The binder covers a patch of a DUF5615 domain-containing protein from Hymenobacteraceae, where a helix ends in polar residues beside hydrophobic helical side chains.

Target sequence: MKVICDVHIPLRLVTYFNKQGVHAEHVNNLPDKYFTTDKVISEYADKNDLVVITKDIDFRNSYYIKNSPKKLIRICLGNLSTTEIITIINTHILFLIDIYQKFISFYIEVEREKILVLSS

Starting antibody Fv, numbered sequentially along each chain: VH: QVQLVQSGAEVKKPGASVKVSCKASGYTFTDHWIHWVRQAPGQGLEWIGEFYPGDGDTNYNEKFKSKATMTVDTSTNTAYMELSSLRSEDTAVYYCASAVKLGGGSIISYWGQGTLVTVSS VL: DIQMTQSPSSLSASVGDRVTITCSASSSVSRVYWYQQKPGKAPKLLIYDTSKLQSGVPSRFSGSGSGTDYTFTISSLQPEDIATYYCQQSSPDTVTFGQGTKVEIK

Predicted structure:
């Protein structure tokens, strides 16, 4: 599985993914860094088969309206600590990898108590 | 080339502690997980835990959480494992190993030579 | 925790024989890894991600399987293949080894 994390995703989560052998990039590693637009992030992700990891509802709207990004995970965890977010992602990481391998397009919401596959 | 060199054999009495060292070379120490694995005489491999030197993250086999403590010194590229309250059943060869993860799975590619710890009264 | 059970516990075969070792998981796993340990030596990784050969490993070694049932095969047993073989599974925070299979030459 390969991911790109938007500006609002903690860098510790990017490190977590890489430690698990999930290729993870952060938008700050792109030329325009945190000024990179949602459109540019989505186009870059689709070109490189990356899952967009975000908290932002605008990516969800773009997924349904513009069919981009093709692979989207939205973290719907509110004000949880970075450690708590990583714990929840770790519980589900093998399932997320399985979805990535099976589907060319998907939208997933990560909630405190469950993972929701809302489109695939 | 990747190399893991462990400290020498130890003989201990029941109730003592032992600290095994594992010096790594030939790769970036903070980019790989260090695993500890034991093997009692004539027995199979038993996973103790893993340590990520890059950030200090650890995962322990539940069986060993009260027995083993893993640490590292990134200035010397050395991993340590301390075993407390030793018993005769702790007699084993203890291996350190270097691993990377791929898709959440551990690829344990490089192993130290092992350290024999003997616990006898 | 997931248990990994190897079969057989030991076997004896002639040079040139096809040798098959199985590894059965107590619940479904995504992939397994295979190690060779010669007497007095540290384990050596042979196969990762179920079927991929580690660099420098002879092509007579192979692996396959999915779910709970995994297989390791030596297509033509050589004298230097005398060893104990271990399967391994891992989750993101746990590693489990099988109990081992001892392979000997008749």
């Amino acid at each position: 599985m390969k991911v790109i994390c938007d500006v609002h995703i903690p860098l510790r989560l990017v490190t977590y993914f890489n430690k698990q052998g999930v290729h993870a990039e952060h938008v700050n590693n792109l030329p325009d860094k945190y000024f990179t637009t949602d459109k540019v992030i989505s186009e870059y992700a689709d070109k490189n088969d990356l899952v967009v990891i975000t908290k932002d509802i605008d990516f969800r709207n773009s997924y349904y309206i513009k069919n981009s990004p093709k692979k989207l995970i939205r973290i719907c965890l509110g004000n949880l600590s970075t450690t708590e977010i990583i714990t929840i992602i770790n519980t589900h990481i093998l399932f997320l990898i399985d979805i990535y391998q099976k589907f060319i397009s998907f939208y997933i919401e990560v909630e405190r108590e469950k993972i929701l596959v809302l489109s695939s | 080339q990747v190399q893991l060199v462990q400290s020498g054999a130890e003989v201990k009495k029941p109730g003592a502690s032992v600290k095994v060292s594992c010096k790594a070379s030939g790769y970036t120490f903070t980019d790989h997980w260090i695993h500890w694995v034991r093997q009692a005489p004539g027995q199979g491999l038993e996973w103790i835990g893993e340590f990520y030197p890059g950030d200090g993250d650890t995962n322990y086999n539940e069986k060993f959480k009260s027995k083993a403590t893993m640490t590292v010194d990134t200035s010397t590229n050395t991993a340590y494992m301390e075993l407390s309250s030793l018993r005769s059943e702790d007699t084993a060869v203890y291996y350190c190993a270097s691993a990377v993860k791929l898709g959440g799975g551990s690829i344990i590619s490089y192993w130290g030579q092992g350290t024999l710890v003997t616990v006898s009264s | 925790d997931i248990q990994m059970t190897q079969s057989p516990s030991s076997l004896s075969a002639s040079v040139g024989d096809r040798v098959t070792i199985t590894c059965s998981a107590s619940s479904s796993v995504s992939r397994v890894y295979w190690y060779q340990q010669k007497p007095g030596k540290a384990p050596k990784l042979l196969i990762y991600d179920t079927s991929k050969l580690q660099s420098g490993v002879p092509s007579r070694f192979s692996g396959s399987g999915s779910g709970t049932d995994y297989t390791f095969t030596i297509s033509s047993l050589q004298p230097e293949d005398i060893a104990t073989y271990y399967c391994q599974q891992s989750s993101p925070d746990t590693v489990t080894f099988g109990q081992g299979t001892k392979v000997e030459i008749k």

Every verdict on binding comes from a predicted interface score, and the structures too are computed rather than measured.

Initially, heavy-chain W33, Y52, D55 and D57 surround target K19, CDR-H3 meets target Q20 and G21, and light-chain P92 rests against target I93 and L94. Each step is compared with the reference, the best design so far.

## Step 1

Q: What follows from heavy-chain D to L at position 57 (CDR-H2) and K to G at position 101 (CDR-H3)?

A: Predicted binding is far weaker. The variant cannot be placed reliably, perhaps because leucine cannot keep the salt bridge to target K19 and glycine has no side chain to rest against target Q20.

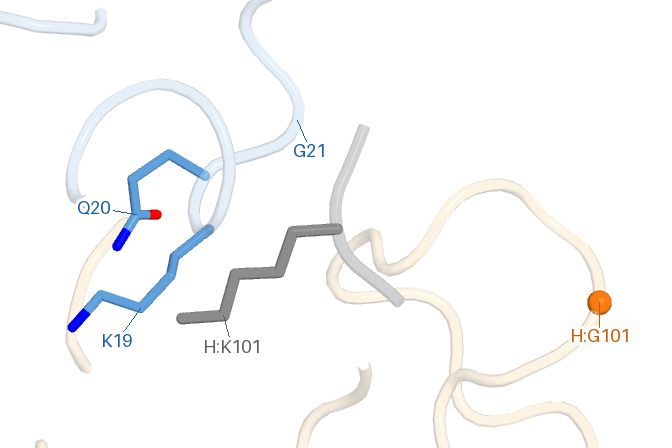
Heavy-chain K to G at position 101, overlaid on the earlier pose, with old in gray, new in orange and target K19, Q20 and G21 in blue. Dashes in these pictures mark polar contacts in a single prediction; the discussion ignores those that don't recur across predictions.

## Step 2

Q: How do heavy-chain Y to Q at position 52 (CDR-H2) and G to H at position 103 (CDR-H3) fare?

A: The pair is far inferior by the score. Y52 lies against target K19, and G103 hydrogen-bonds backbone to backbone with target Q20 and G21. Their replacements' contacts are uncertain.

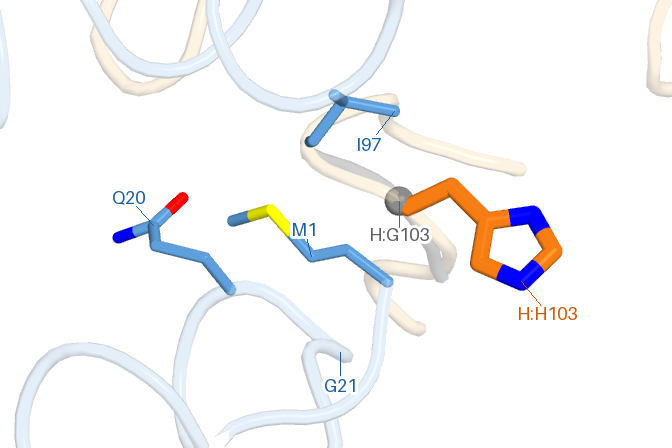
Heavy-chain G to H at position 103, near target Q20 and G21.

## Step 3

Q: What about heavy-chain G to I at position 103 and G to D at position 104?

A: A much weaker binder is expected, with no dependable placement. Both glycines hydrogen-bond to target Q20's backbone, and these larger residues may distort the loop.

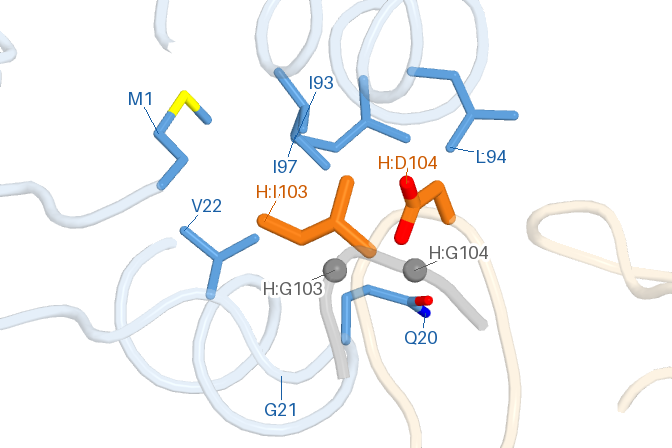
Both substitutions, overlaid on the earlier pose near target Q20 and G21.

## Step 4

Q: What comes of heavy-chain G to N at position 103 with light-chain K to N at position 52 (CDR-L2)?

A: This design is predicted to bind more tightly and becomes the reference. Heavy-chain N103 keeps the backbone bond to target G21, loses that to Q20, hydrogen-bonds to M1's backbone and reaches I97. The light-chain position has no lasting contact either way, so N103 is the likelier contributor, though it is not isolated.

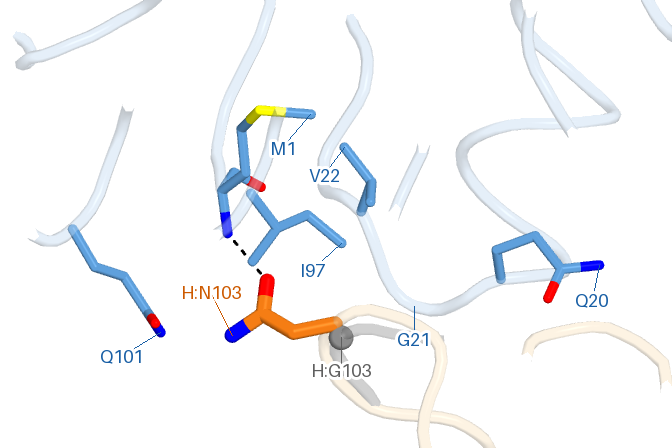
Heavy-chain G to N at position 103, near target M1, G21 and I97.

## Step 5

Q: What does light-chain P to L at position 92 (CDR-L3) do?

A: The substitution is predicted to be helpful and is kept. Leucine retains proline's contacts with target I93 and L94 and adds Q20 and N90, probably covering this partly hydrophobic surface more fully.

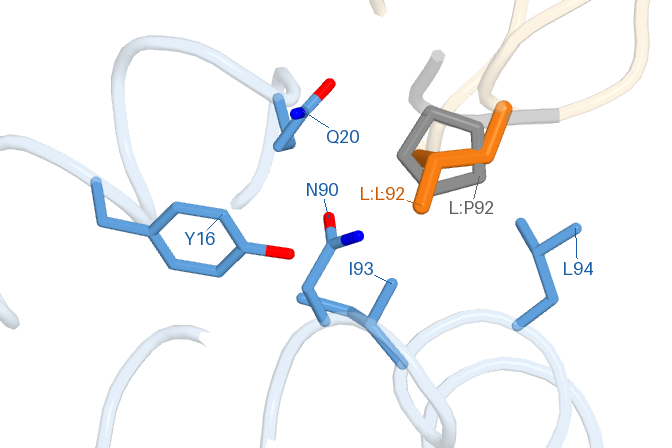
Light-chain P to L at position 92, near target Q20, N90, I93 and L94.

## Step 6

Q: And heavy-chain L to N at position 102 (CDR-H3) with light-chain R to L at position 31 (CDR-L1)?

A: Superior by the score, the pair carries forward. Heavy-chain 102 only grazes target Q20 and G21 before and after, while light-chain 31 loses a faint contact with target Q101. These contacts do not explain the gain.

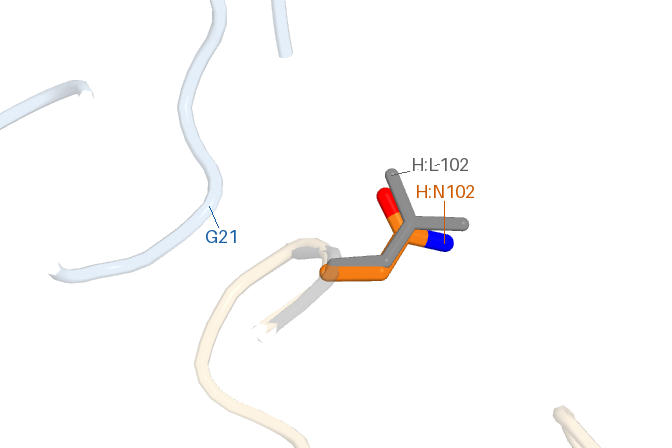
Heavy-chain L to N at position 102, beside target G21.

## Step 7

Q: How do heavy-chain Y to W at position 52 and N to F at position 103 compare?

A: They are predicted to be very harmful. W52 still meets target K19 and F103 meets target I97, but the hydrogen bonds to target M1 and G21 vanish, as do those from heavy-chain K101 and G104 to target Q20. Added bulk may displace CDR-H3.

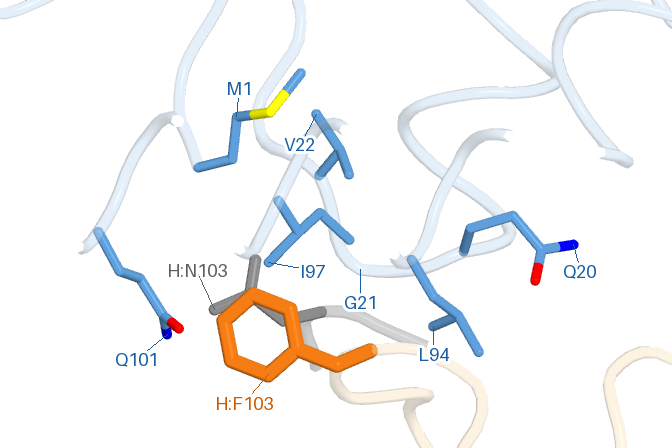
Heavy-chain N to F at position 103, near target M1, G21 and I97.

## Step 8

Q: What happens with heavy-chain N to L at position 102 and N to E at position 103?

A: The variant is predicted to bind far more weakly. Both positions keep their contacts, leaving the result unexplained, although a charge beside hydrophobic target I97 could be costly.

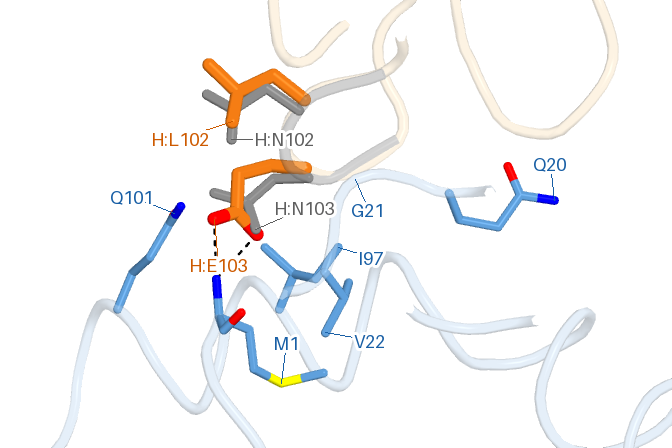
Both substitutions, near target M1, G21 and I97.

## Step 9

Q: What about heavy-chain Y to Q at position 52, D to E at position 55 and D to Q at position 57?

A: By the score, this is far inferior, and its pose is uncertain. In the reference, the tyrosine flanks target K19 and both aspartates form salt bridges with it. Changing ring, reach and charge together plausibly disrupts that pocket.

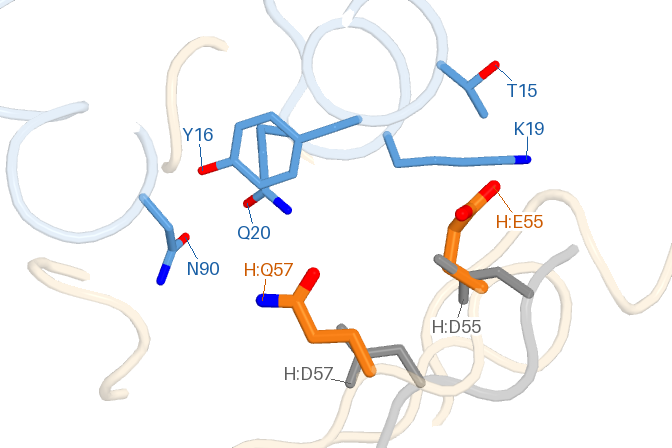
The substitutions at heavy-chain 55 and 57, near target Y16 and K19.

## Step 10

Q: What follows from heavy-chain W to N at position 33 (CDR-H1), K to S at position 101 and N to W at position 103?

A: Much weaker binding is expected, and no trustworthy pose emerges. The original residues all supply packing and hydrogen bonds, around target K19, Q20, G21, M1 and I97, so blame cannot be assigned to one.

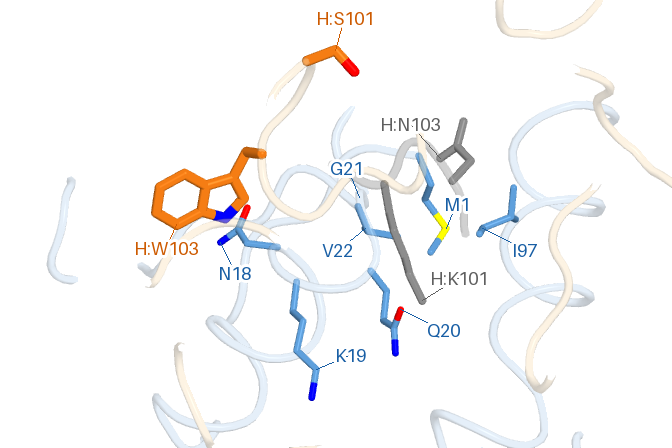
The substitutions at heavy-chain 101 and 103, overlaid on the earlier pose near target M1, Q20 and G21.

## Step 11

Q: How do heavy-chain T to N at position 28 (CDR-H1), Y to F at position 52 and N to L at position 102 fare?

A: Together they are predicted to be harmful. Position 28 still lacks lasting contact, F52 still lies against target K19, and position 102 still skims target Q20 and G21. The contacts reveal no cause.

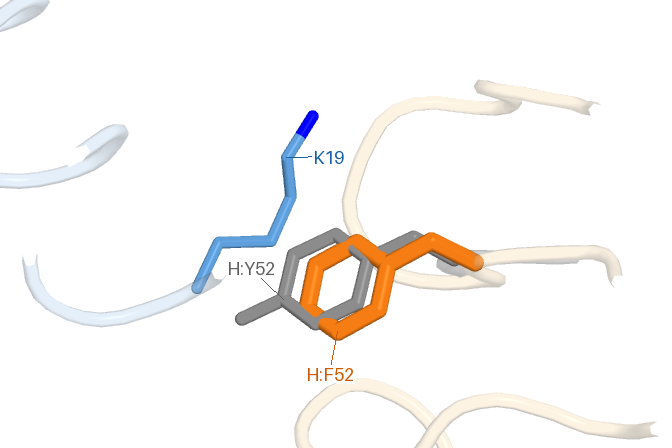
Heavy-chain Y to F at position 52, beside target K19.

## Step 12

Q: What if heavy-chain Y to F at position 52 accompanies G to R at position 104?

A: This is expected to be a far weaker binder. F52 stays against target K19. R104 keeps the backbone bond to target Q20, adds another hydrogen bond there and presses against Q20, I93 and L94. However, light-chain L92 loses target I93, suggesting that arginine crowds it.

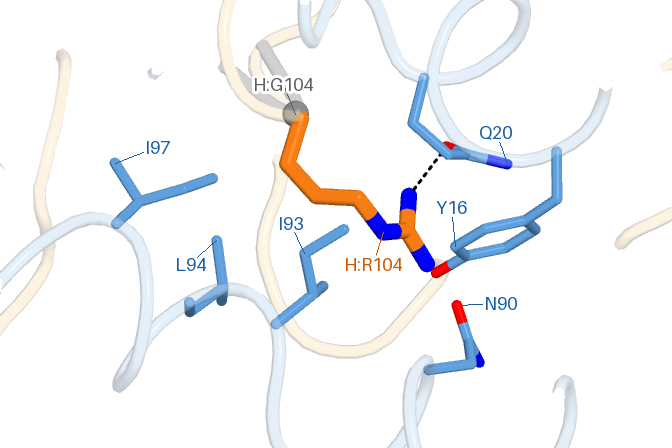
Heavy-chain G to R at position 104, near target Q20, I93 and L94.

## Step 13

Q: And heavy-chain K to L at position 101 with G to L at position 104?

A: The result is far inferior by the score, with no reliable placement. Both original residues hydrogen-bond to target Q20. Leucine lacks lysine's polar tip and may fit poorly in glycine's place.

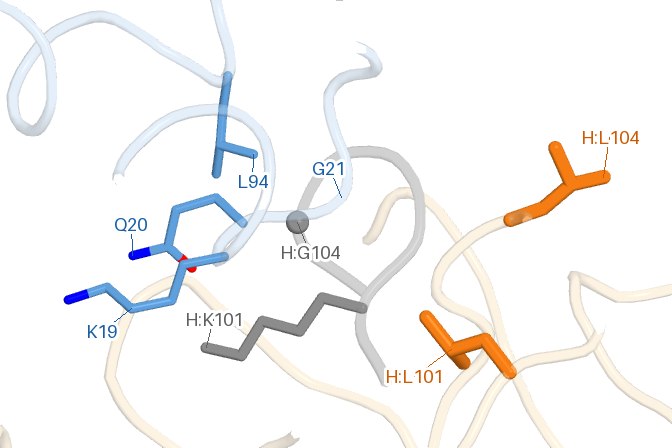
Both substitutions, overlaid on the earlier pose near target Q20 and L94.

## Step 14

Q: What does heavy-chain Y to R at position 52 do alone?

A: It is predicted to be very harmful. Arginine still contacts target K19, but heavy-chain W33 loses its hydrogen bond to that residue's backbone. A positive charge beside the lysine may unsettle the pocket.

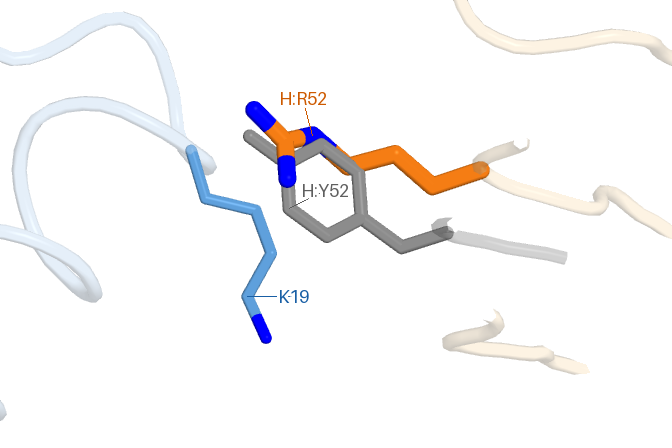
Heavy-chain Y to R at position 52, beside target K19.

## Step 15

Q: What comes of heavy-chain D to W at position 57 and S to T at position 109 (CDR-H3), with light-chain S to G at position 91 (CDR-L3)?

A: Tighter binding is predicted, and all three are kept. W57 trades the salt bridge for packing against target Y16, K19, I86 and N90, while heavy-chain D55 regains packing against K19. The other substituted positions lack lasting contact before and after. The broad ring may outweigh the lost charge, but no variant isolates it.

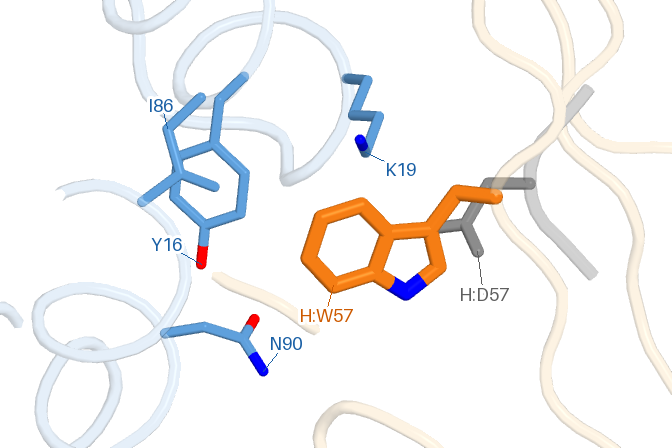
Heavy-chain D to W at position 57, near target Y16, K19, I86 and N90.

## What the predictions favor

Step 15 gives the best design, far superior to the start by the score and with a confidently modelled interface: VH: QVQLVQSGAEVKKPGASVKVSCKASGYTFTDHWIHWVRQAPGQGLEWIGEFYPGDGWTNYNEKFKSKATMTVDTSTNTAYMELSSLRSEDTAVYYCASAVKNNGGSIITYWGQGTLVTVSS VL: DIQMTQSPSSLSASVGDRVTITCSASSSVSLVYWYQQKPGKAPKLLIYDTSNLQSGVPSRFSGSGSGTDYTFTISSLQPEDIATYYCQQSGLDTVTFGQGTKVEIK

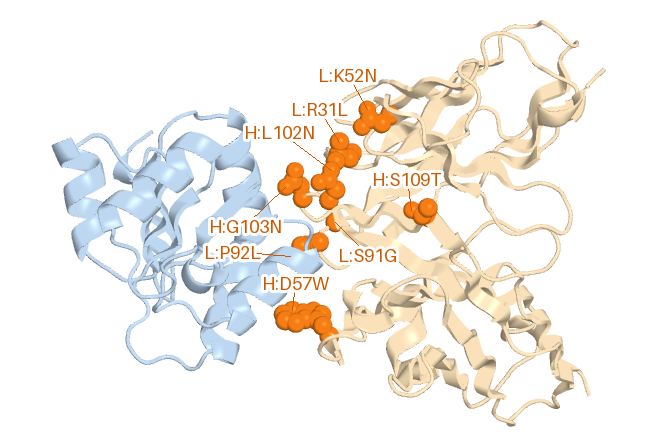
The final complex, with the target pale blue, the binder pale orange and side chains that differ from the start as orange spheres.

Around target K19, the predictions favor aromatic heavy-chain W33, Y52 and W57, with acidic D55 supplying a salt bridge. At target Q20, G21 and M1, they favor hydrogen bonds from heavy-chain K101, small neutral N103 and flexible G104. Target I93 and L94 suit a hydrophobic leucine at light-chain 92.

The predictions argue against arginine at heavy-chain 52. Less certainly, since these changes come in combinations, they disfavor other replacements of that tyrosine, removing heavy-chain W33, D55 or K101, placing bulk or charge at heavy-chain 103, and adding a side chain at heavy-chain 104.